# Minibinder mutations against a GreA-like elongation factor

The target was a GreA-like transcription elongation factor from Bacteroidota.

Target sequence: MSRGFVKEEDQEEPVLVPPRAAIPEGVTNYVTPNGLAELKQELKDLEYERAHVEAENDTEKRRAQSLIDGKINLLSERLQTARLLDSKDQPKDEIRFGARVKLTNETSGQLQEFQIVGVDEADIKKKKIAFVAPIAKAVTGRKVGEEIDFKLGNEIRKLKVLGITY

Starting binder sequence: DRLREVEEQLEKVLWGFVLLVQDERLLDIFADFYNEGLKSLKLAKKAYRIAKKGLKEAYFEYVEMMYELLKEYDRAKKEEERQ

Backbone model:
């Protein structure tokens, strides 16, 4: 047999696990009650998937399990750092974590509605934004009727808080 | 008219990005792209390359949507000036 060819077993690629939504350094991992429930459900789903891996051979099965295990590890770390902030503990007259906010752009009259949530619960399709987002930071602490100058490059958008609900 | 429709679409894409972005630096890159693109299509092309290079793939669809709308904005603006 010709010399020198090493079997590809020595070349097995490590499994790449997609990172979770980032939390800036030094920032507490606040979660809403719904966000915490979703994280716990995700863990249950991954554990089920791990137990029911179907693959053509042992190599593919091991790779699938390693990917799932990586996801479980990242999720478990996120759960361990989670700090629940329930809306019942928030001042109701100002924008805080968990608030559902209604804003208007004073110039265009356009309405923006969103809920301020944890980084893992953020979902633009559900109008949920992370509390670390620039717009969330800009409105936090404001009360109904207050105006906010939100800078977008060289322009300033004047926003007004129309409503806060918890 | 067509110009107003494109302006509304531009604002929707801009605010979709504003609500989604979690990093002020990335917001600045996209805001610069928007603002420069409104000035002229030549500036939009330059700013597009900067935005595409500076933003992660998760944001690329917003960059592409904004660029397409800026091209439509330029066309609609020129049509209105011809009256």
């Amino acid at each position: 047999m010709s010399r020198g060819f090493v079997k590809e077993e020595d070349q097995e690629e490590p499994v790449l696990v997609p990172p979770r939504a980032a939390i800036p350094e030094g920032v507490t991992n606040y979660v809403t009650p719904n966000g915490l429930a979703e994280l716990k459900q995700e863990l249950k789903d991954l554990e089920y998937e791990r137990a029911h891996v179907e693959a053509e051979n042992d190599t593919e099965k091991r790779r699938a399990q390693s990917l799932i295990d990586g996801k479980i590890n990242l999720l478990s770390e996120r759960l361990q750092t989670a700090r629940l902030l329930d809306s019942k503990d928030q001042p109701k007259d100002e924008i805080r974590f968990g608030a559902r906010v209604k804003l208007t752009n004073e110039t265009s009259g356009q309405l923006q509605e969103f809920q301020i949530v944890g980084v893992d619960e953020a979902d633009i399709k559900k109008k949920k934004i992370a509390f670390v987002a620039p717009i969330a930071k800009a409105v936090t602490g404001r009360k109904v009727g207050e105006e906010i100058d939100f800078k977008l490059g060289n322009e300033i958008r004047k926003l007004k808080v129309l409503g806060i609900t918890y | 008219d067509r110009l107003r429709e494109v302006e509304e679409q531009l604002e929707k894409v801009l605010w979709g990005f504003v609500l989604l972005v979690q990093d002020e630096r990335l917001l600045d890159i996209f805001a610069d792209f928007y603002n420069e693109g409104l000035k002229s299509l030549k500036l939009a092309k330059k700013a597009y390359r900067i935005a595409k290079k500076g933003l992660k793939e998760a944001y690329f669809e917003y960059v592409e949507m904004m660029y397409e709308l800026l091209k439509e904005y330029d066309r609609a603006k020129k049509e209105e000036e011809r009256q």

All structures were computed rather than measured, and every verdict on binding was a prediction based on the score of a modeled interface.

## 1. D28E and K45E

The mutant combining D28E in helix 2 with K45E in helix 3 was far inferior to the starting sequence by the score. Neither original residue had a steady target contact, and the mutant could not be placed confidently. One mutation lengthened an acidic side chain and the other reversed a charge, but the contacts did not explain the loss.

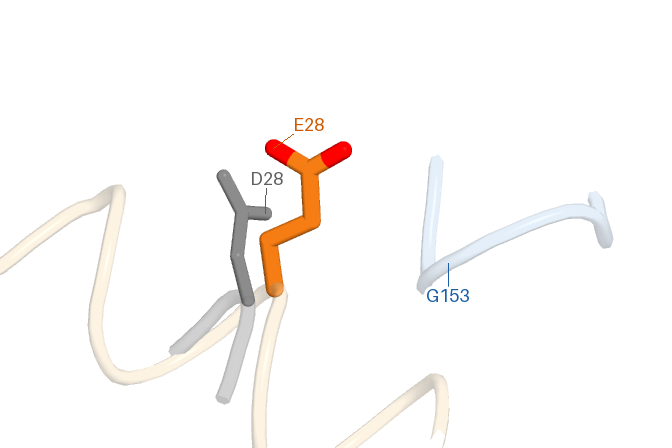
D28E is shown with target G153, with the old side chain gray, the new one orange and the target residue blue. Only one of the repeated predictions is pictured each time, with dashes for its possible hydrogen bonds; some don't hold up in repeat predictions, and the text doesn't count them.

## 2. E8Y and N35S

Pairing E8Y in helix 1 with N35S in helix 2 also gave a far inferior score. Binder E8 had only grazed target Q110, while N35 had hydrogen-bonded to the backbone of target L152. No reliable pose emerged. Serine may have been too short to engage the target, although the bulky tyrosine could also have been responsible.

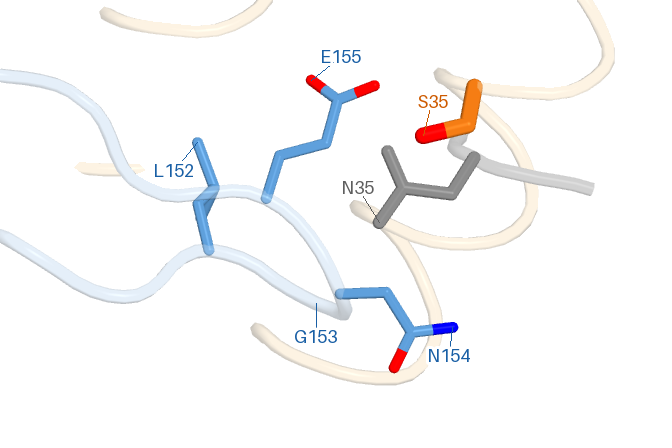
N35S is shown with target L152, G153, N154 and E155.

## 3. W15L

By the score, W15L in helix 1 was far inferior to the parent sequence. The tryptophan had rested against target Q112, I135, F150 and L159, and without it the binder's placement was uncertain. Leucine is also hydrophobic, but probably could not cover this largely nonpolar patch as the broad indole ring had.

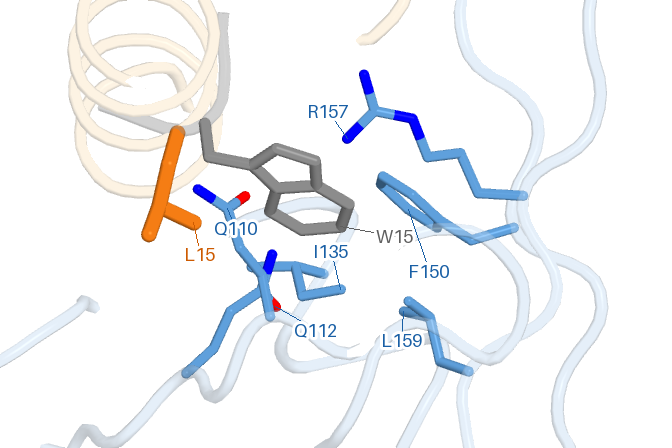
W15L appears among target residues including Q112, I135, F150 and L159.

## 4. E8Q

E8Q in helix 1 was superior by the score and entered the parent sequence. Glutamate had brushed target Q110, whereas glutamine had no consistent target partner. Removing a negative charge at nearly constant size may have helped, but no new contact accounted for the gain.

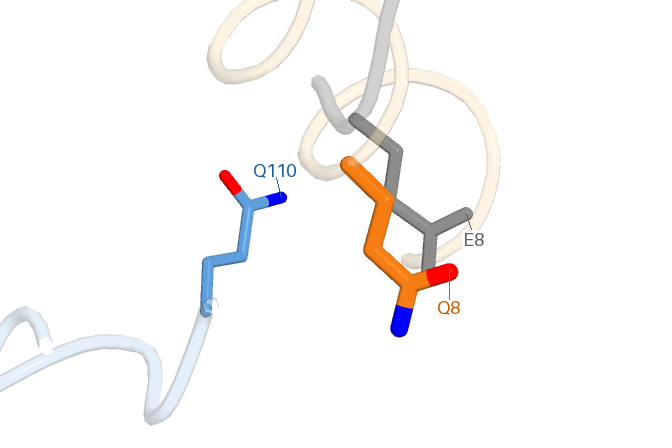
E8Q is shown with target Q110.

## 5. G16V and D23W

Together, G16V in helix 1 and D23W in the following loop scored as far inferior to the new parent sequence. G16 had lightly touched target I124, as D23 had target P134, and the mutant gave no trustworthy complex. Both mutations added bulk at the interface rim, so crowding at either site was plausible.

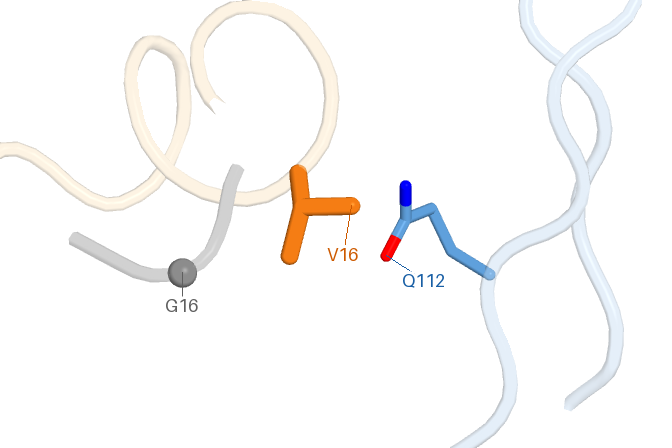
G16V is shown with target Q112, with the mutant laid onto the earlier design's pose.

## 6. Q22R

The loop mutation Q22R proved far inferior by the score. Glutamine had lain against target A130 and V132. With the longer, positively charged arginine in this sequence, the binder had no dependable pose, leaving the cause unclear.

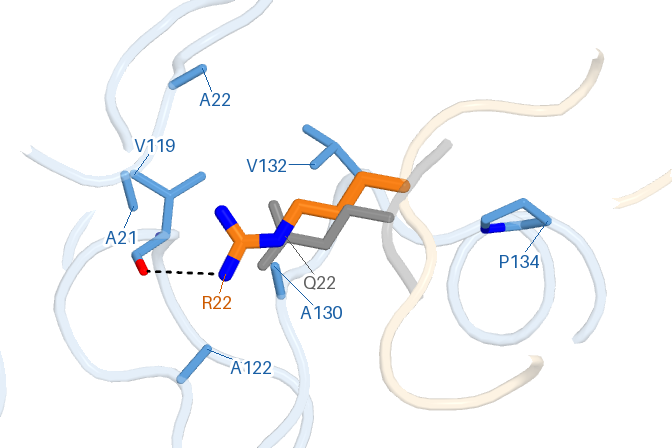
Q22R appears among target residues including V119, A122, A130 and V132.

## 7. E11Q and A31F

A far inferior score followed E11Q in helix 1 plus A31F in helix 2. Binder E11 had formed a salt bridge with target R157, but neutral Q11 only skimmed target Q110 and R157. F31 kept alanine's contact with target L152 and extended to G153 and E155.

Elsewhere, binder W15 and V18 lost their packing against target I135, and binder N35 lost its hydrogen bond to the target backbone. The missing charge, a shift forced by the larger ring, or both may have outweighed the added contacts.

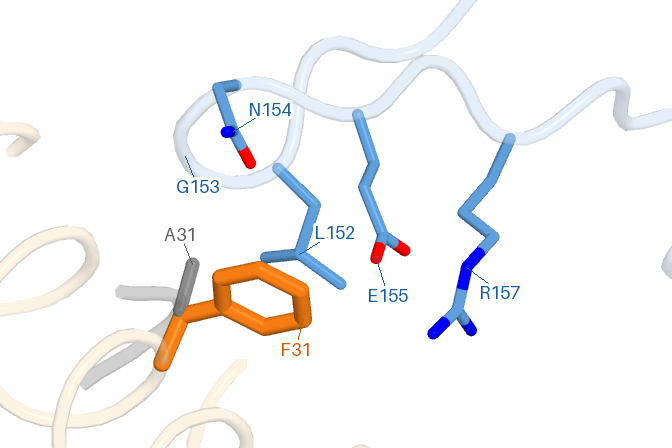
A31F is shown with target L152, G153, N154, E155 and R157.

## 8. E11M and V21A

The mutant carrying E11M in helix 1 and V21A in the loop was far inferior by the score. Methionine gave up the salt bridge to target R157 and found no steady partner. Alanine, like valine, only grazed target A133 and P134. Binder V18 gained contact with target L152, while binder Q22 lost target A130. The broken salt bridge was a likely cause, though neither mutation was tested alone.

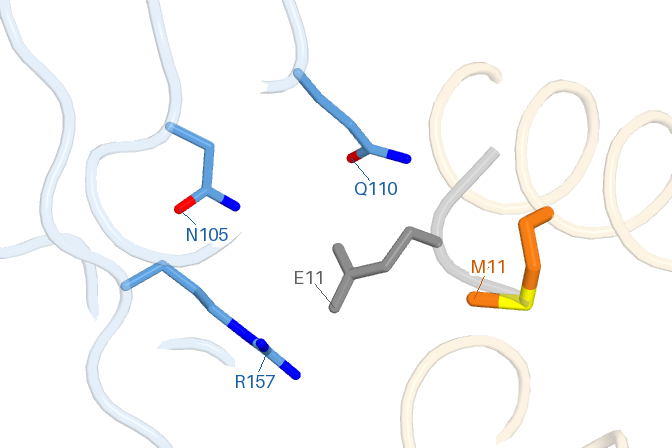
E11M is shown with target N105, Q110 and R157.

## 9. W15I

W15I in helix 1 scored as far inferior to the parent sequence. Tryptophan had packed against target Q112, I135 and L159, of which isoleucine retained only Q112. As with leucine, hydrophobicity seemed insufficient without the reach of the ring.

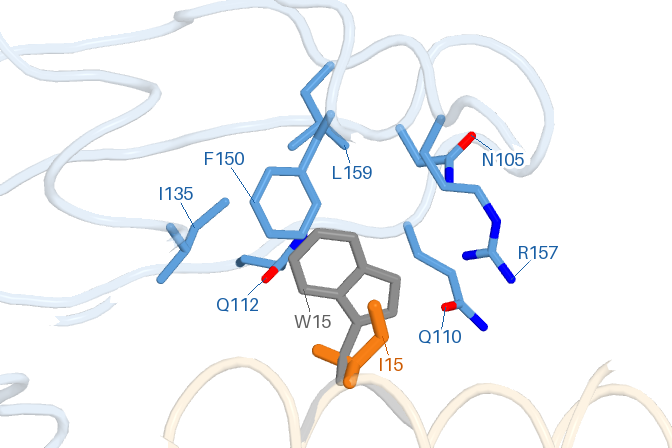
W15I appears among target residues including Q112, I135, F150 and L159.

## 10. L20E

The score rated L20E, at the end of helix 1, superior, and it joined E8Q in the parent sequence. Leucine had scarcely reached target I124, whereas glutamate packed against it. Its methylene groups may have supplied that contact while the carboxylate stayed in water, an arrangement suited to an interface edge.

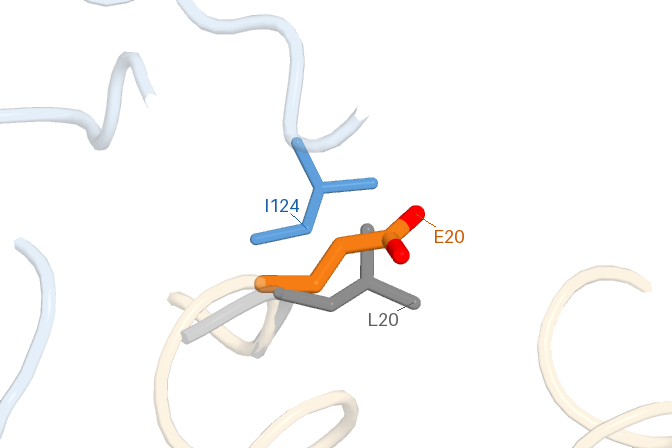
L20E is shown with target I124.

## 11. K12R and L27V

Combining K12R in helix 1 with L27V in helix 2 produced a far inferior score. K12 had made only glancing contact with target Q110, but L27 had nestled against target P134, F150 and L152. The mutant could not be positioned reliably. Valine is shorter and less favorable in helices than leucine, making L27V the likelier, though unproven, cause.

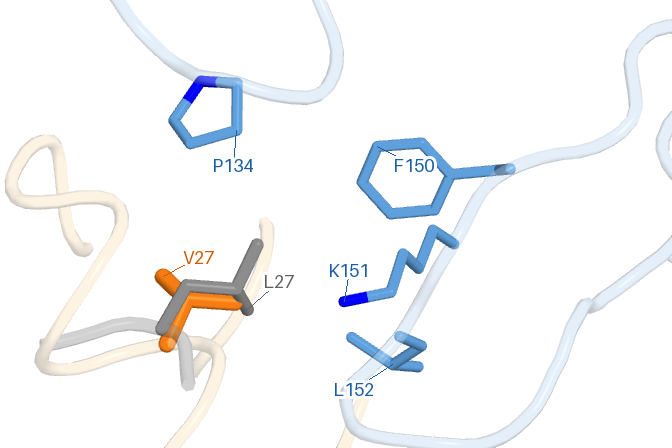
L27V is shown with target P134, F150, K151 and L152.

## 12. N35Y

N35Y in helix 2 was far inferior by the score. In the parent sequence, asparagine had hydrogen-bonded to the backbone of target L152 and leaned against target E155. The mutant yielded no convincing pose, perhaps because a large, rigid ring fitted poorly beside this turn in the target.

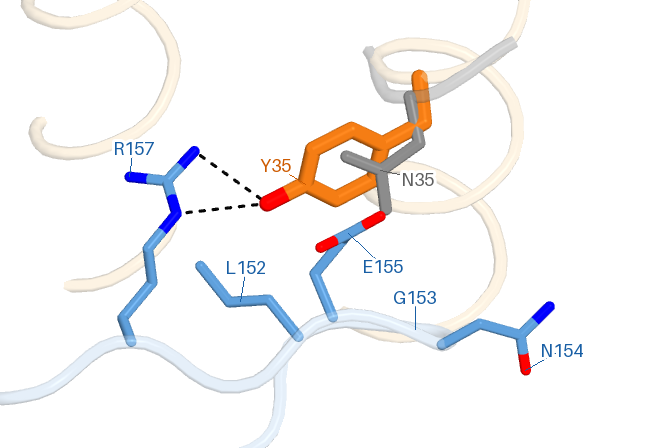
N35Y appears with target L152, G153, N154, E155 and R157.

## 13. Y34F

With Y34F in helix 2, the score was far inferior to that of the parent sequence. Tyrosine had hydrogen-bonded to target R157, and the mutant's placement was uncertain. Since phenylalanine lacks only the hydroxyl, the result suggested that this polar group mattered.

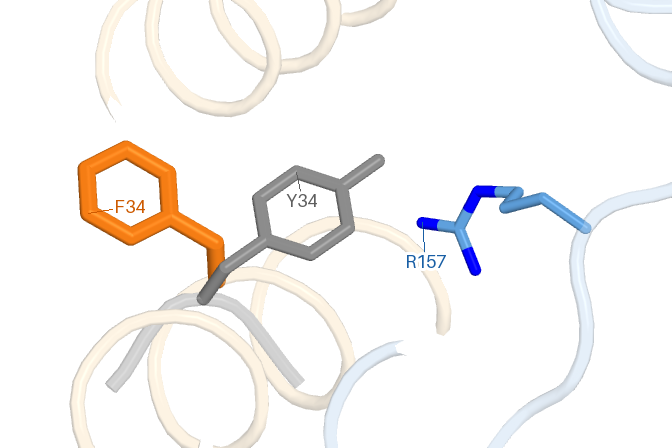
Y34F is shown with target R157.

## 14. N35Q and I50K

N35Q in helix 2 and I50K in helix 3 together ranked far inferior by the score. N35 had engaged the target's L152 backbone and E155, while I50 had no regular target contact. No confident complex was obtained. The longer amide may have fitted poorly, or lysine may have disturbed the binder's own fold.

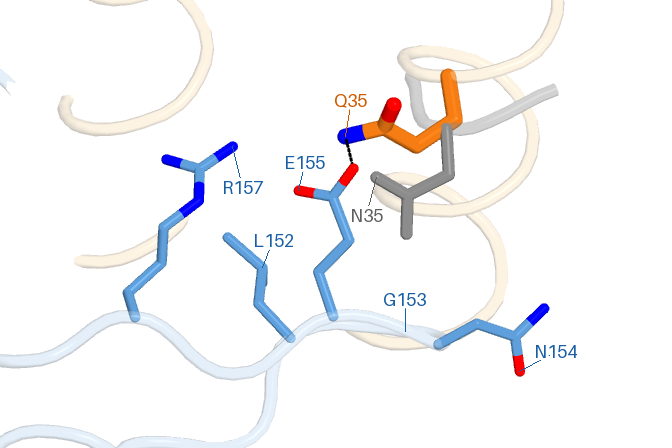
N35Q is shown with target L152, G153, N154, E155 and R157.

## 15. Q22R and N35L

The pairing of Q22R in the loop with N35L in helix 2 was superior by the score, and both mutations were kept. R22 stayed against target A130, gave up V132 and hydrogen-bonded to the backbone of target V119. L35 lost the hydrogen bond to target L152 but kept contact with E155 and added G153. Binder V21 also settled against target P134.

Packing could apparently replace the hydrogen bond at position 35. Q22R had been far inferior in mutant 6, but both L20E and N35L were now present, so its effect may have depended on context. Neither new mutation could be credited alone.

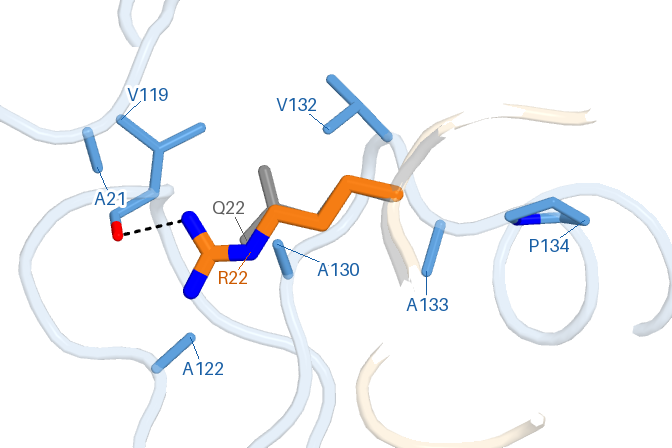
Q22R appears among target residues including V119, A130, V132 and P134.

## The resulting design

Mutant 15 ranked highest overall. It carried E8Q, L20E, Q22R and N35L, was far superior to the starting sequence by the score, and had a confidently predicted interface.

Final binder sequence: DRLREVEQQLEKVLWGFVLEVRDERLLDIFADFYLEGLKSLKLAKKAYRIAKKGLKEAYFEYVEMMYELLKEYDRAKKEEERQ

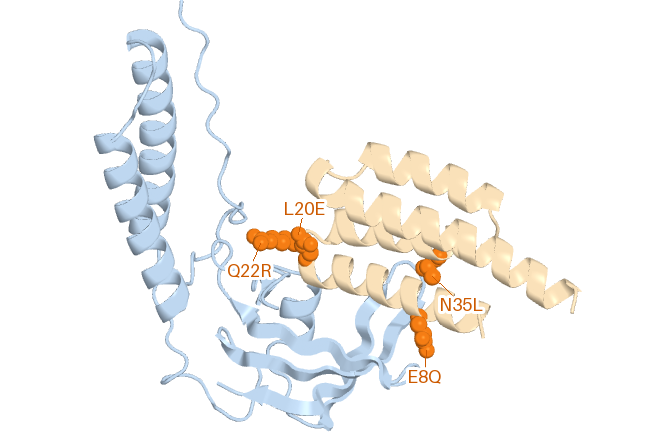
The whole final complex is shown with the target pale blue, the binder pale orange and side chains differing from the start as orange spheres.

## What the predictions favored

The predictions favored a hydrophobic center, with a large aromatic side chain at binder position 15, where tryptophan spanned target Q112, I135, F150 and L159. Around it, binder L14, V18, L19, L27 and A31 covered nonpolar target residues including F114, P134, F150 and L152. Beside target R157, the preferred binder residues were an acidic E11 and a hydroxyl-bearing Y34, although the tyrosine's hydrogen bond was not among the final contacts.

At the binder's rim, the score favored neutral Q8, glutamate at position 20, and R22 together with L35. It argued against smaller aliphatic residues at position 15, phenylalanine at 34, tyrosine at 35, and R22 without its accompanying mutations. Neutralizing E11, shortening L27 and adding bulk at 16, 23 or 31 also looked unfavorable for predicted binding, but those cautions rested only on double mutants.